# A minibinder for an Enterobacter Tsi6 domain-containing protein

A phenylalanine in a loop between helices marks this site on a Tsi6 domain-containing protein from Enterobacter. A 78-residue minibinder is modelled against it.

Target sequence: MRKENYTALDYINDAIDAINHRLEQNPIFSLYVMAKNQLDYIKSILVGIEKDKGKLHTLNLGVLASKEFHTTDAELAQHLSNANYIASQMLQGLKIILPHEQDLEYLKRQRRYRK

Starting binder: VKFEISDEDMALMAEYLPDEMVKSVAYVREQAAKGKATEESIRTMLKLAIHYLERAYKESGNEELRELKEKLERQLAQ

In silico complex, binder last:
């Protein structure tokens, strides 16, 4: 499993796979359905089908991860947290710093401020 | 893991928990009765039900909710 080749779409697809697995077991749980719809929206923007980014500010994947799933389904919570981080950067219109790149970016800053 | 939620337990949850959560518990309960629920789905539903029961207990103070939460915690521990 080599994360240095992961793209934003790879993280979103992993989250969709995780939520689909849960939906196979419980297709009517509203939080799973809600998460799935939001992930599909993010994916549609990433692949160029959806041009309207205006709904990105309405997403609540971070709240779902931290308030609902953190203690009940840590694997899903991590997927949703990663997706939320990507979506928040898409909303800002900046270069997306991927979850696995955060430590590298921190280390680069540390080197620049050290002797 | 056991999944033993009585009709009385369901009625208590229906009074205090969001409708969508109660429907989700009822769905998994029915699938388990049919032998169609996986252990993973049962454990996940128990964790979610416990989470919502704790929240409802903190908001209402109703000890029946704490007792049901503890019943489900014992099932999850098996």
């Amino acid at each position: 499993m080599r994360k240095e080749n992961y793209t934003a779409l790879d993280y979103i697809n992993d989250a969709i796979d995780a939520i689909n697995h849960r939906l196979e077991q419980n297709p009517i749980f509203s939080l799973y359905v809600m998460a799935k719809n939001q992930l599909d929206y993010i994916k549609s923007i990433l692949v160029g089908i959806e041009k309207d980014k205006g709904k990105l500010h309405t997403l609540n994947l971070g709240v779902l991860a931290s308030k609902e799933f953190h203690t009940t389904d840590a694997e899903l919570a991590q997927h949703l947290s990663n997706a939320n981080y990507i979506a928040s950067q898409m909303l800002q219109g900046l270069k997306i710093i991927l979850p696995h790149e955060q430590d590298l970016e921190y280390l680069k800053r540390q080197r620049r401020y050290r002797k | 893991v056991k999944f033993e939620i009585s009709d009385e337990d369901m009625a208590l949850m229906a009074e205090y928990l969001p409708d969508e959560m109660v429907k989700s518990v009822a769905y998994v309960r029915e699938q388990a009765a049919k032998g169609k629920a996986t252990e993973e789905s049962i454990r996940t539903m128990l964790k979610l039900a416990i989470h919502y029961l704790e929240r409802a207990y903190k908001e209402s103070g109703n000890e029946e909710l704490r007792e049901l939460k503890e019943k489900l915690e014992r099932q999850l521990a098996q």

That phenylalanine, target F29, meets M21 and S24 of the binder's helix 2 and L48 of its helix 3. Helix 3 also reaches from target H21 and Q25 to target E68 and T72. Structures and outcomes alike are computed, not measured, with each effect drawn from a comparison of predicted interfaces.

Each mutant is made from and compared with the reference, the best design so far. Residues belong to the binder unless marked as the target's.

## 1. E20->N, Y27->I and H51->Y

Together, E20->N, Y27->I and H51->Y are predicted to be very harmful. In the reference, E20 lies against target S30 and Y27 covers target N26, P27 and I28, while H51 hydrogen-bonds to target E68 and the backbone of target K67. The mutant cannot be placed reliably, and no single replacement can be blamed.

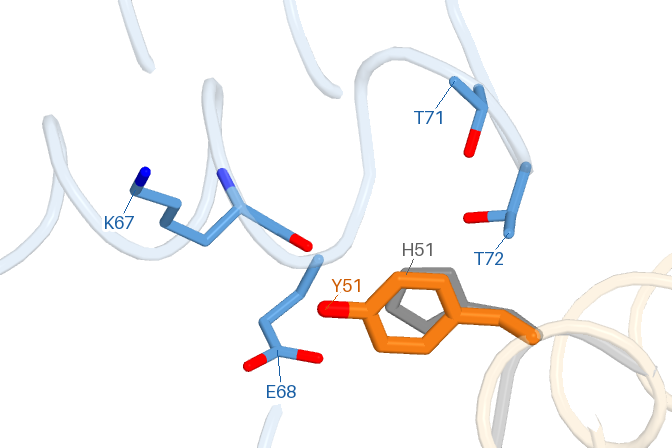
H51->Y near target K67, E68 and T72, overlaid on the reference pose, with the old side chain gray, the new one orange and target residues blue. Each close-up shows one of several predicted models, with close polar atoms joined by dashes; the description keeps to bonds found in a majority of the models.

## 2. L48->Y

With L48->Y, the design is predicted to bind worse. The leucine nestles among target F29, F69 and T72. Tyrosine may be too bulky for this largely nonpolar spot, although the mutant's position is too uncertain to show it.

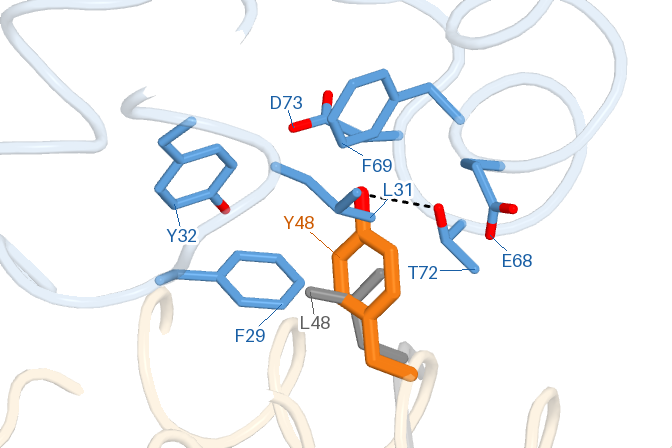
L48->Y among target F29, Y32, F69 and T72.

## 3. V28->I

V28->I, in helix 2, is predicted to be helpful. Valine only grazes target N26, whereas isoleucine rests against it, so the extra carbon probably fills a small gap. This mutant becomes the reference.

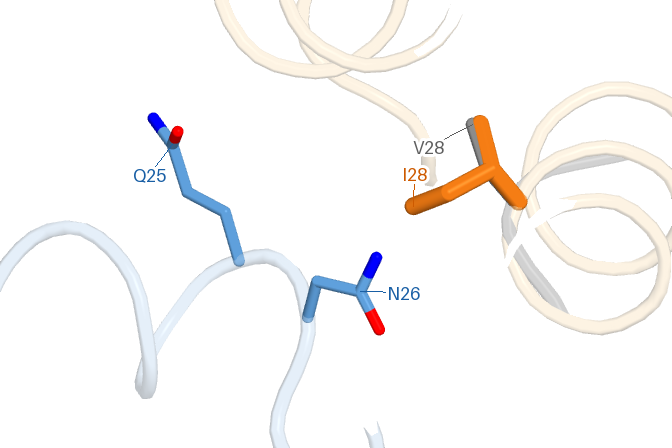
V28->I beside target Q25 and N26.

## 4. L48->H

The L48->H mutant is predicted to bind worse. Histidine keeps the same neighbours, target F29, F69 and T72. The likely cost is chemical, since a polar ring suits two phenylalanines less well than a hydrocarbon side chain does.

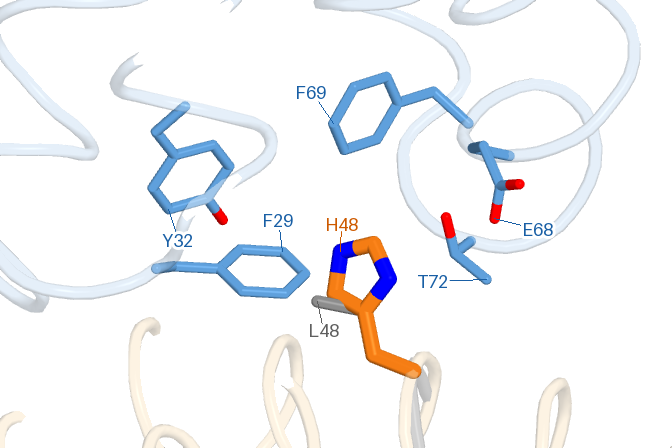
L48->H with target F29, F69 and T72.

## 5. K23->E

K23->E, a charge reversal in helix 2, is predicted to be harmful. Both side chains merely brush target I28, so the contacts do not explain the loss.

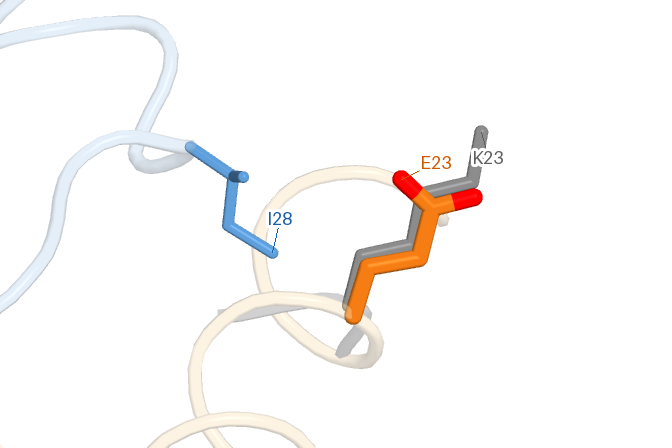
K23->E next to target I28.

## 6. F3->L, A32->V and M45->N

The mutant combining F3->L, A32->V and M45->N is predicted to bind better. Positions 3, in a loop, and 32, in helix 2, make no lasting contact with the target before or after. In helix 3, N45 gains only a faint touch on target N26. The source of the benefit is unclear, and all three replacements pass into the reference.

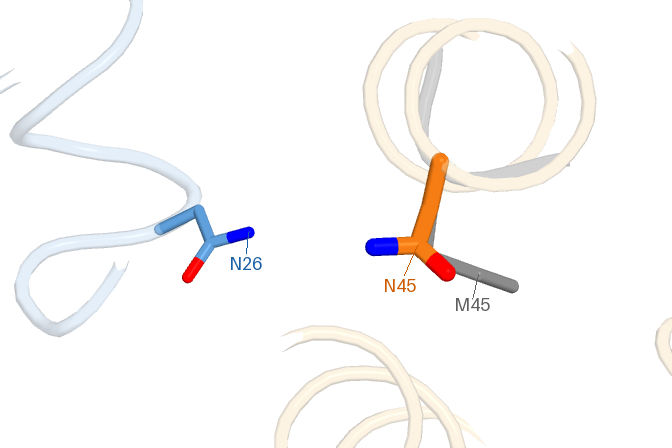
M45->N near target N26.

## 7. H51->S

H51->S is predicted to be harmful. From helix 3, histidine hydrogen-bonds to target E68 and the backbone of target K67, and leans on target T72. Serine, apparently too short for these roles, keeps only a trace of the last contact. R55 also loses its own hydrogen bond to the backbone of target K67.

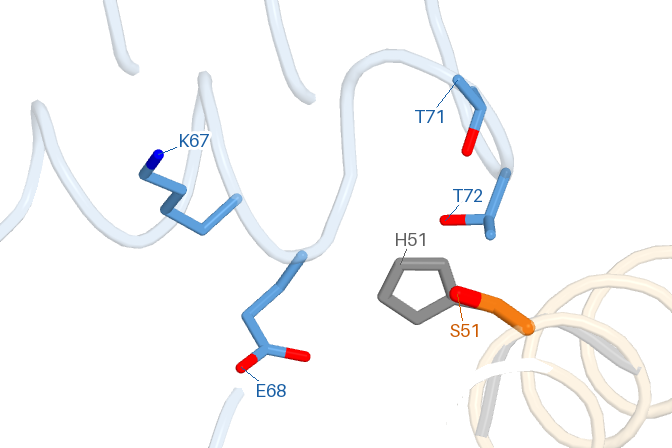
H51->S facing target K67, E68, T71 and T72.

## 8. E20->Y

With E20->Y, the design is predicted to bind much better. In the current reference, this helix 2 glutamate scarcely reaches target F29 and S30. Tyrosine lies against both and adds target L31, suggesting that its broad ring covers surface that the charged side chain leaves open. Y20 is carried forward.

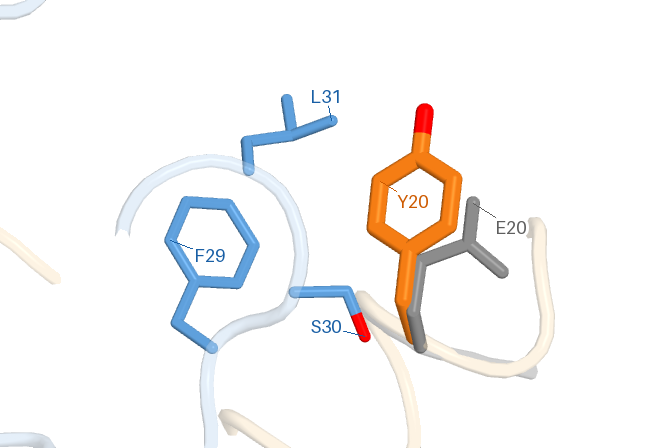
E20->Y alongside target F29, S30 and L31.

## 9. L48->Y

Made in the updated reference, L48->Y is predicted to be very harmful. Tyrosine retains the leucine's partners and adds packing and hydrogen bonds with target Y32 and D73. However, K47 leaves target T72, and H51 loses its hydrogen bond to target E68. The larger ring may gain its contacts at the expense of how helix 3 sits.

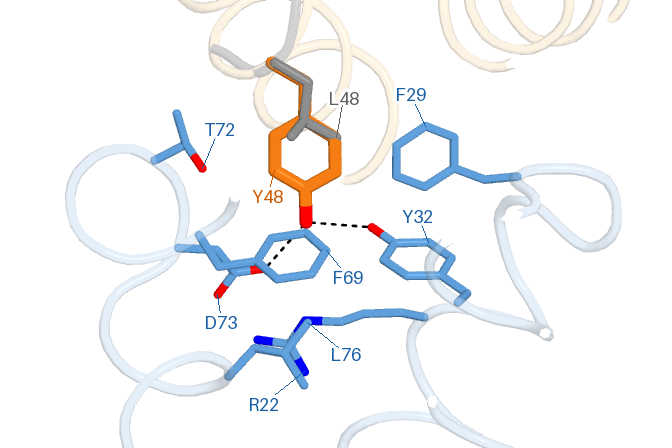
L48->Y surrounded by target F29, Y32, F69, T72 and D73.

## 10. T44->M, L48->V and Y52->R

T44->M, L48->V and Y52->R, all in helix 3, give a mutant predicted to bind much worse. M44 skims target Y32 and D73 as threonine did, and R52 turns a hydrogen bond with target E68 into a salt bridge. V48 keeps target F29 but loses target F69 and T72.

Elsewhere, the S41 backbone gains a hydrogen bond to target Q25, while those from H51 to target E68 and from R55 to target K67 disappear. Reduced packing at position 48 is a plausible cause, though it is not isolated here.

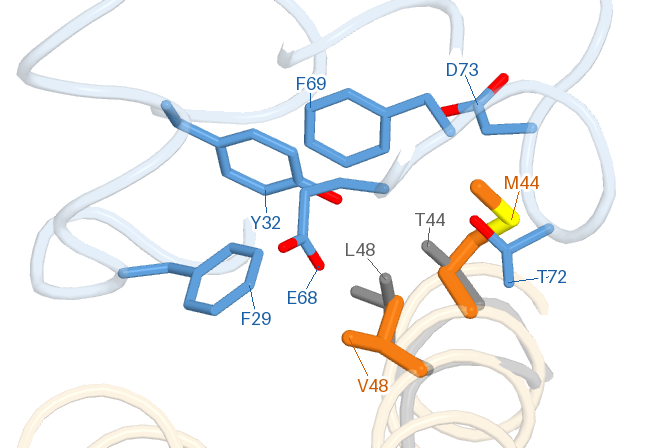
L48->V and T44->M with target F29, Y32, F69, T72 and D73.

## 11. L53->A

L53->A, in helix 3, is predicted to be harmless, leaving the design about level. Neither side chain steadily engages the target, which may explain the tolerance. Y52 gains packing against target E68 to no clear benefit, and the reference keeps L53.

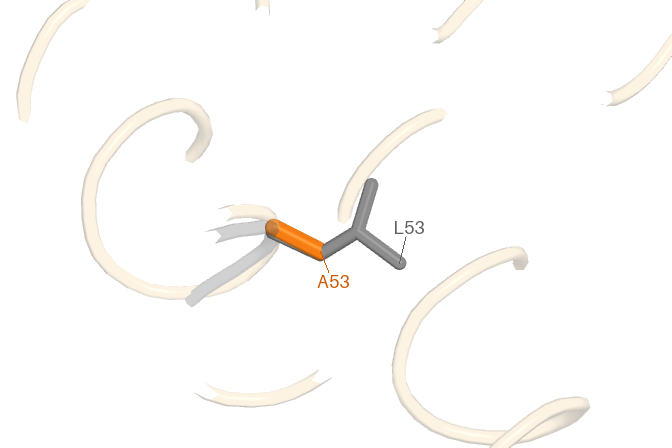
L53->A, with no target residue close enough to draw.

## 12. S41->N, L48->A and H51->F

The combination of S41->N, L48->A and H51->F is predicted to be very harmful. N41 adds a hydrogen bond to target Q25, but T38 and E40 lose theirs, and binder I28 parts from target N26. A48 gives up both target phenylalanines. F51 still rests on target T72 but cannot form histidine's hydrogen bonds. Any of these losses could contribute.

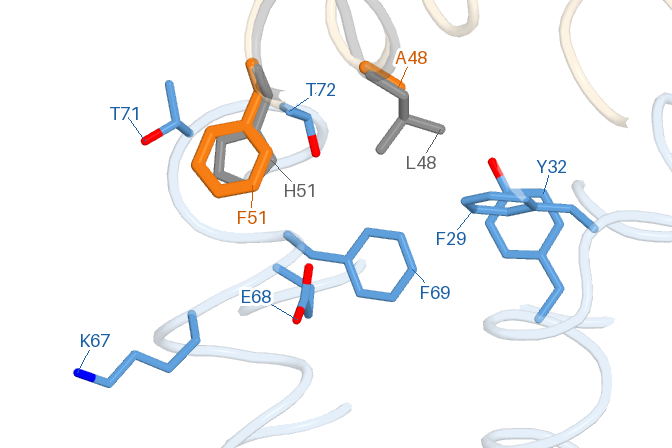
H51->F and L48->A opposite target F29, K67, E68, F69 and T72.

## 13. K47->Y

The K47->Y mutant is predicted to bind much worse. Either side chain lies against target T72, but H51, one turn along helix 3, loses its hydrogen bond to target E68. That seems too little to explain so large a drop. Removing a positive charge near an acidic stretch of the target may also matter.

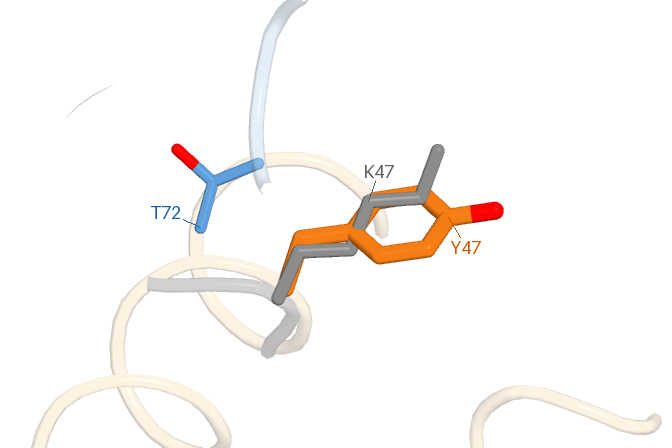
K47->Y beside target T72.

## 14. E15->K

E15->K, in helix 1, is predicted to be very harmful. The glutamate has no regular partner on the target, yet the mutant finds no dependable binding position. Interface contacts offer no explanation, although the reversed charge might unsettle the binder's own fold.

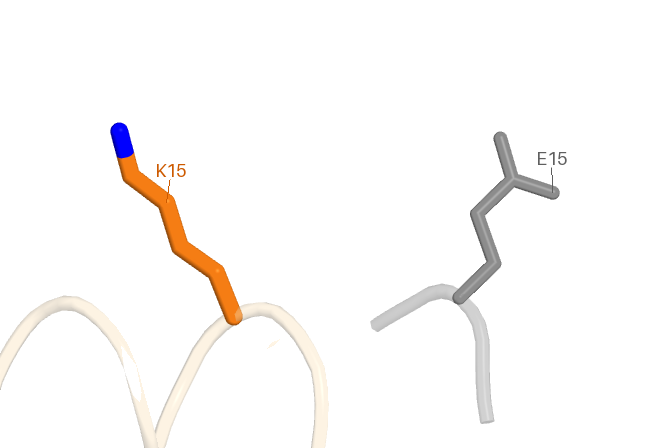
E15->K overlaid on the reference pose, with no target residue near enough to show.

## 15. Y52->T

Y52->T is predicted to be harmless, with binding about unchanged. Threonine gives up the tyrosine's hydrogen bond to target E68, and H51 loses its bond to the same residue. Neither bond therefore appears essential. The reference retains Y52.

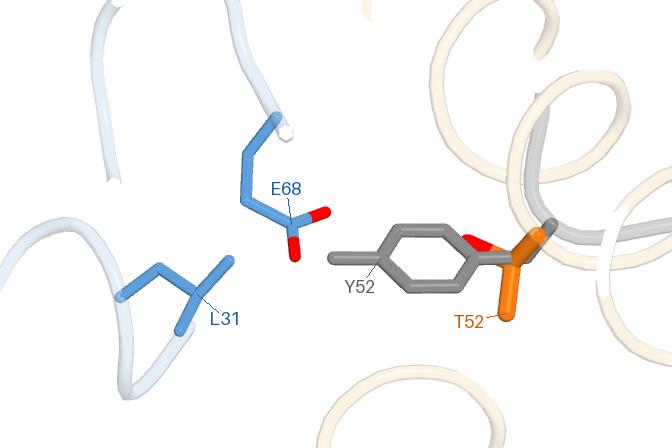
Y52->T with target L31 and E68.

## 16. R55->F

With R55->F, the design is predicted to bind much worse. This helix 3 arginine forms a salt bridge with target E68 and a hydrogen bond to the backbone of target K67. Phenylalanine can supply neither and makes no steady contact. The binder shifts and H51 loses its bond to target E68, suggesting that arginine anchors this end of the interface.

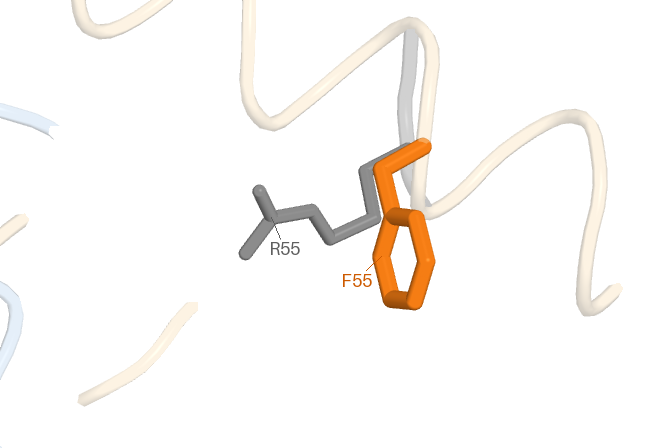
R55->F with the old binder laid onto the new pose and no target residue within drawing range.

## 17. T44->Y

T44->Y is predicted to be very harmful. Threonine hardly reaches target Y32 and D73, whereas tyrosine hydrogen-bonds to target Y32 and presses on target Q25. N45 also gains a hydrogen bond to target N26. In exchange, binder I28 leaves target N26, and the bonds from T38 to target Q25 and from E40 to target H21 break. The ring probably needs more room than the existing fit allows.

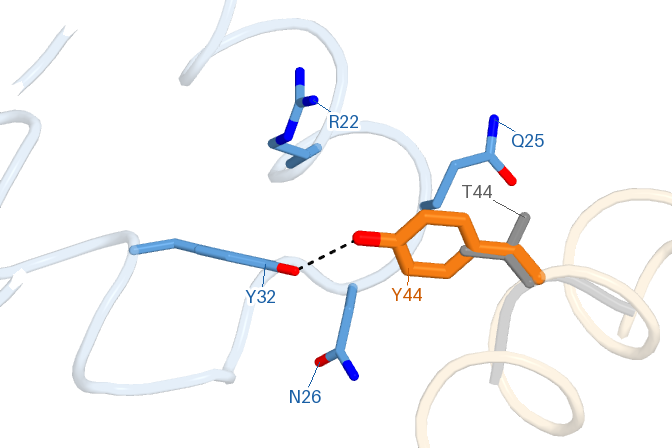
T44->Y near target R22, Q25, N26 and Y32, with the old binder laid onto the new pose.

## 18. Y20->L

The Y20->L mutant is predicted to bind much worse. Tyrosine spans target F29, S30 and L31, while leucine yields no trustworthy arrangement of the complex. Hydrophobicity alone seems insufficient here, and the ring's shape, reach or hydroxyl may be what counts.

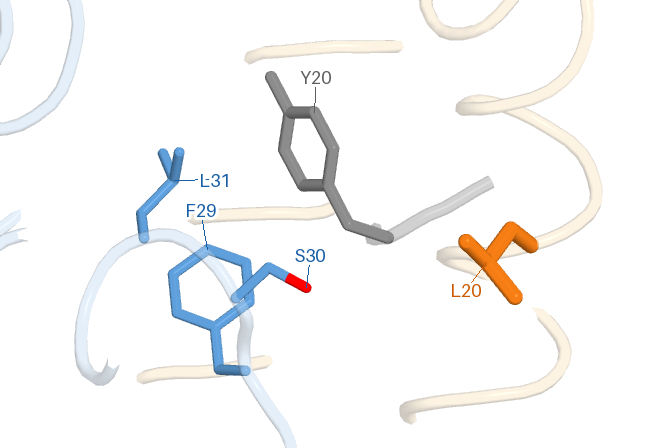
Y20->L overlaid on the reference pose beside target F29, S30 and L31.

## What the target asks of a binder

The best design is mutant 8, which carries F3->L, E20->Y, V28->I, A32->V and M45->N. It is predicted to bind much better than the start, and its interface is modelled with confidence.

Final binder: VKLEISDEDMALMAEYLPDYMVKSVAYIREQVAKGKATEESIRTNLKLAIHYLERAYKESGNEELRELKEKLERQLAQ

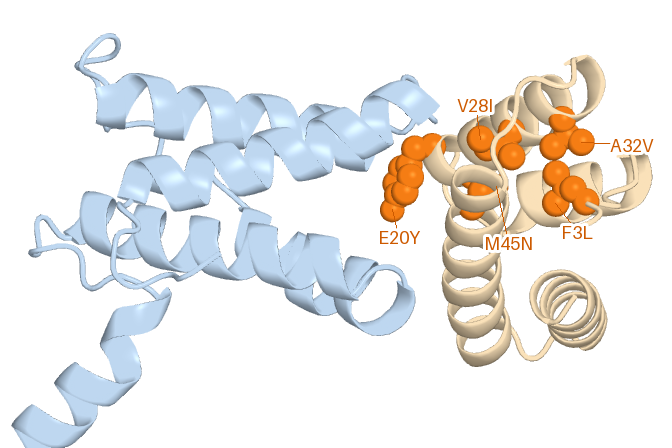
The final complex, with the target pale blue, the binder pale orange and side chains that differ from the start as orange spheres.

The predictions favor close packing around target F29, supplied by Y20, M21, S24 and L48. Position 20 prefers tyrosine to glutamate or leucine. Position 48 does best with a medium-sized nonpolar side chain: leucine outperforms histidine and tyrosine, while smaller residues appear only in harmful combinations. Along the same target loop, Y27 adds coverage, and isoleucine at binder position 28 fits target N26 better than valine.

Polar contacts flank this core. At one end, the predictions favor histidine at 51 and arginine at 55 against target K67 and E68, with lysine at 47 beside target T72. At the other, T38, E40 and S41 meet target Q25, and E40 also reaches target H21, though none of the three is varied alone. Positions 52 and 53 tolerate the smaller residues tried.

The predictions weigh against charge reversals at 15 and 23, and against large aromatic side chains at 44, 47, 48 and 55, even where these make new contacts.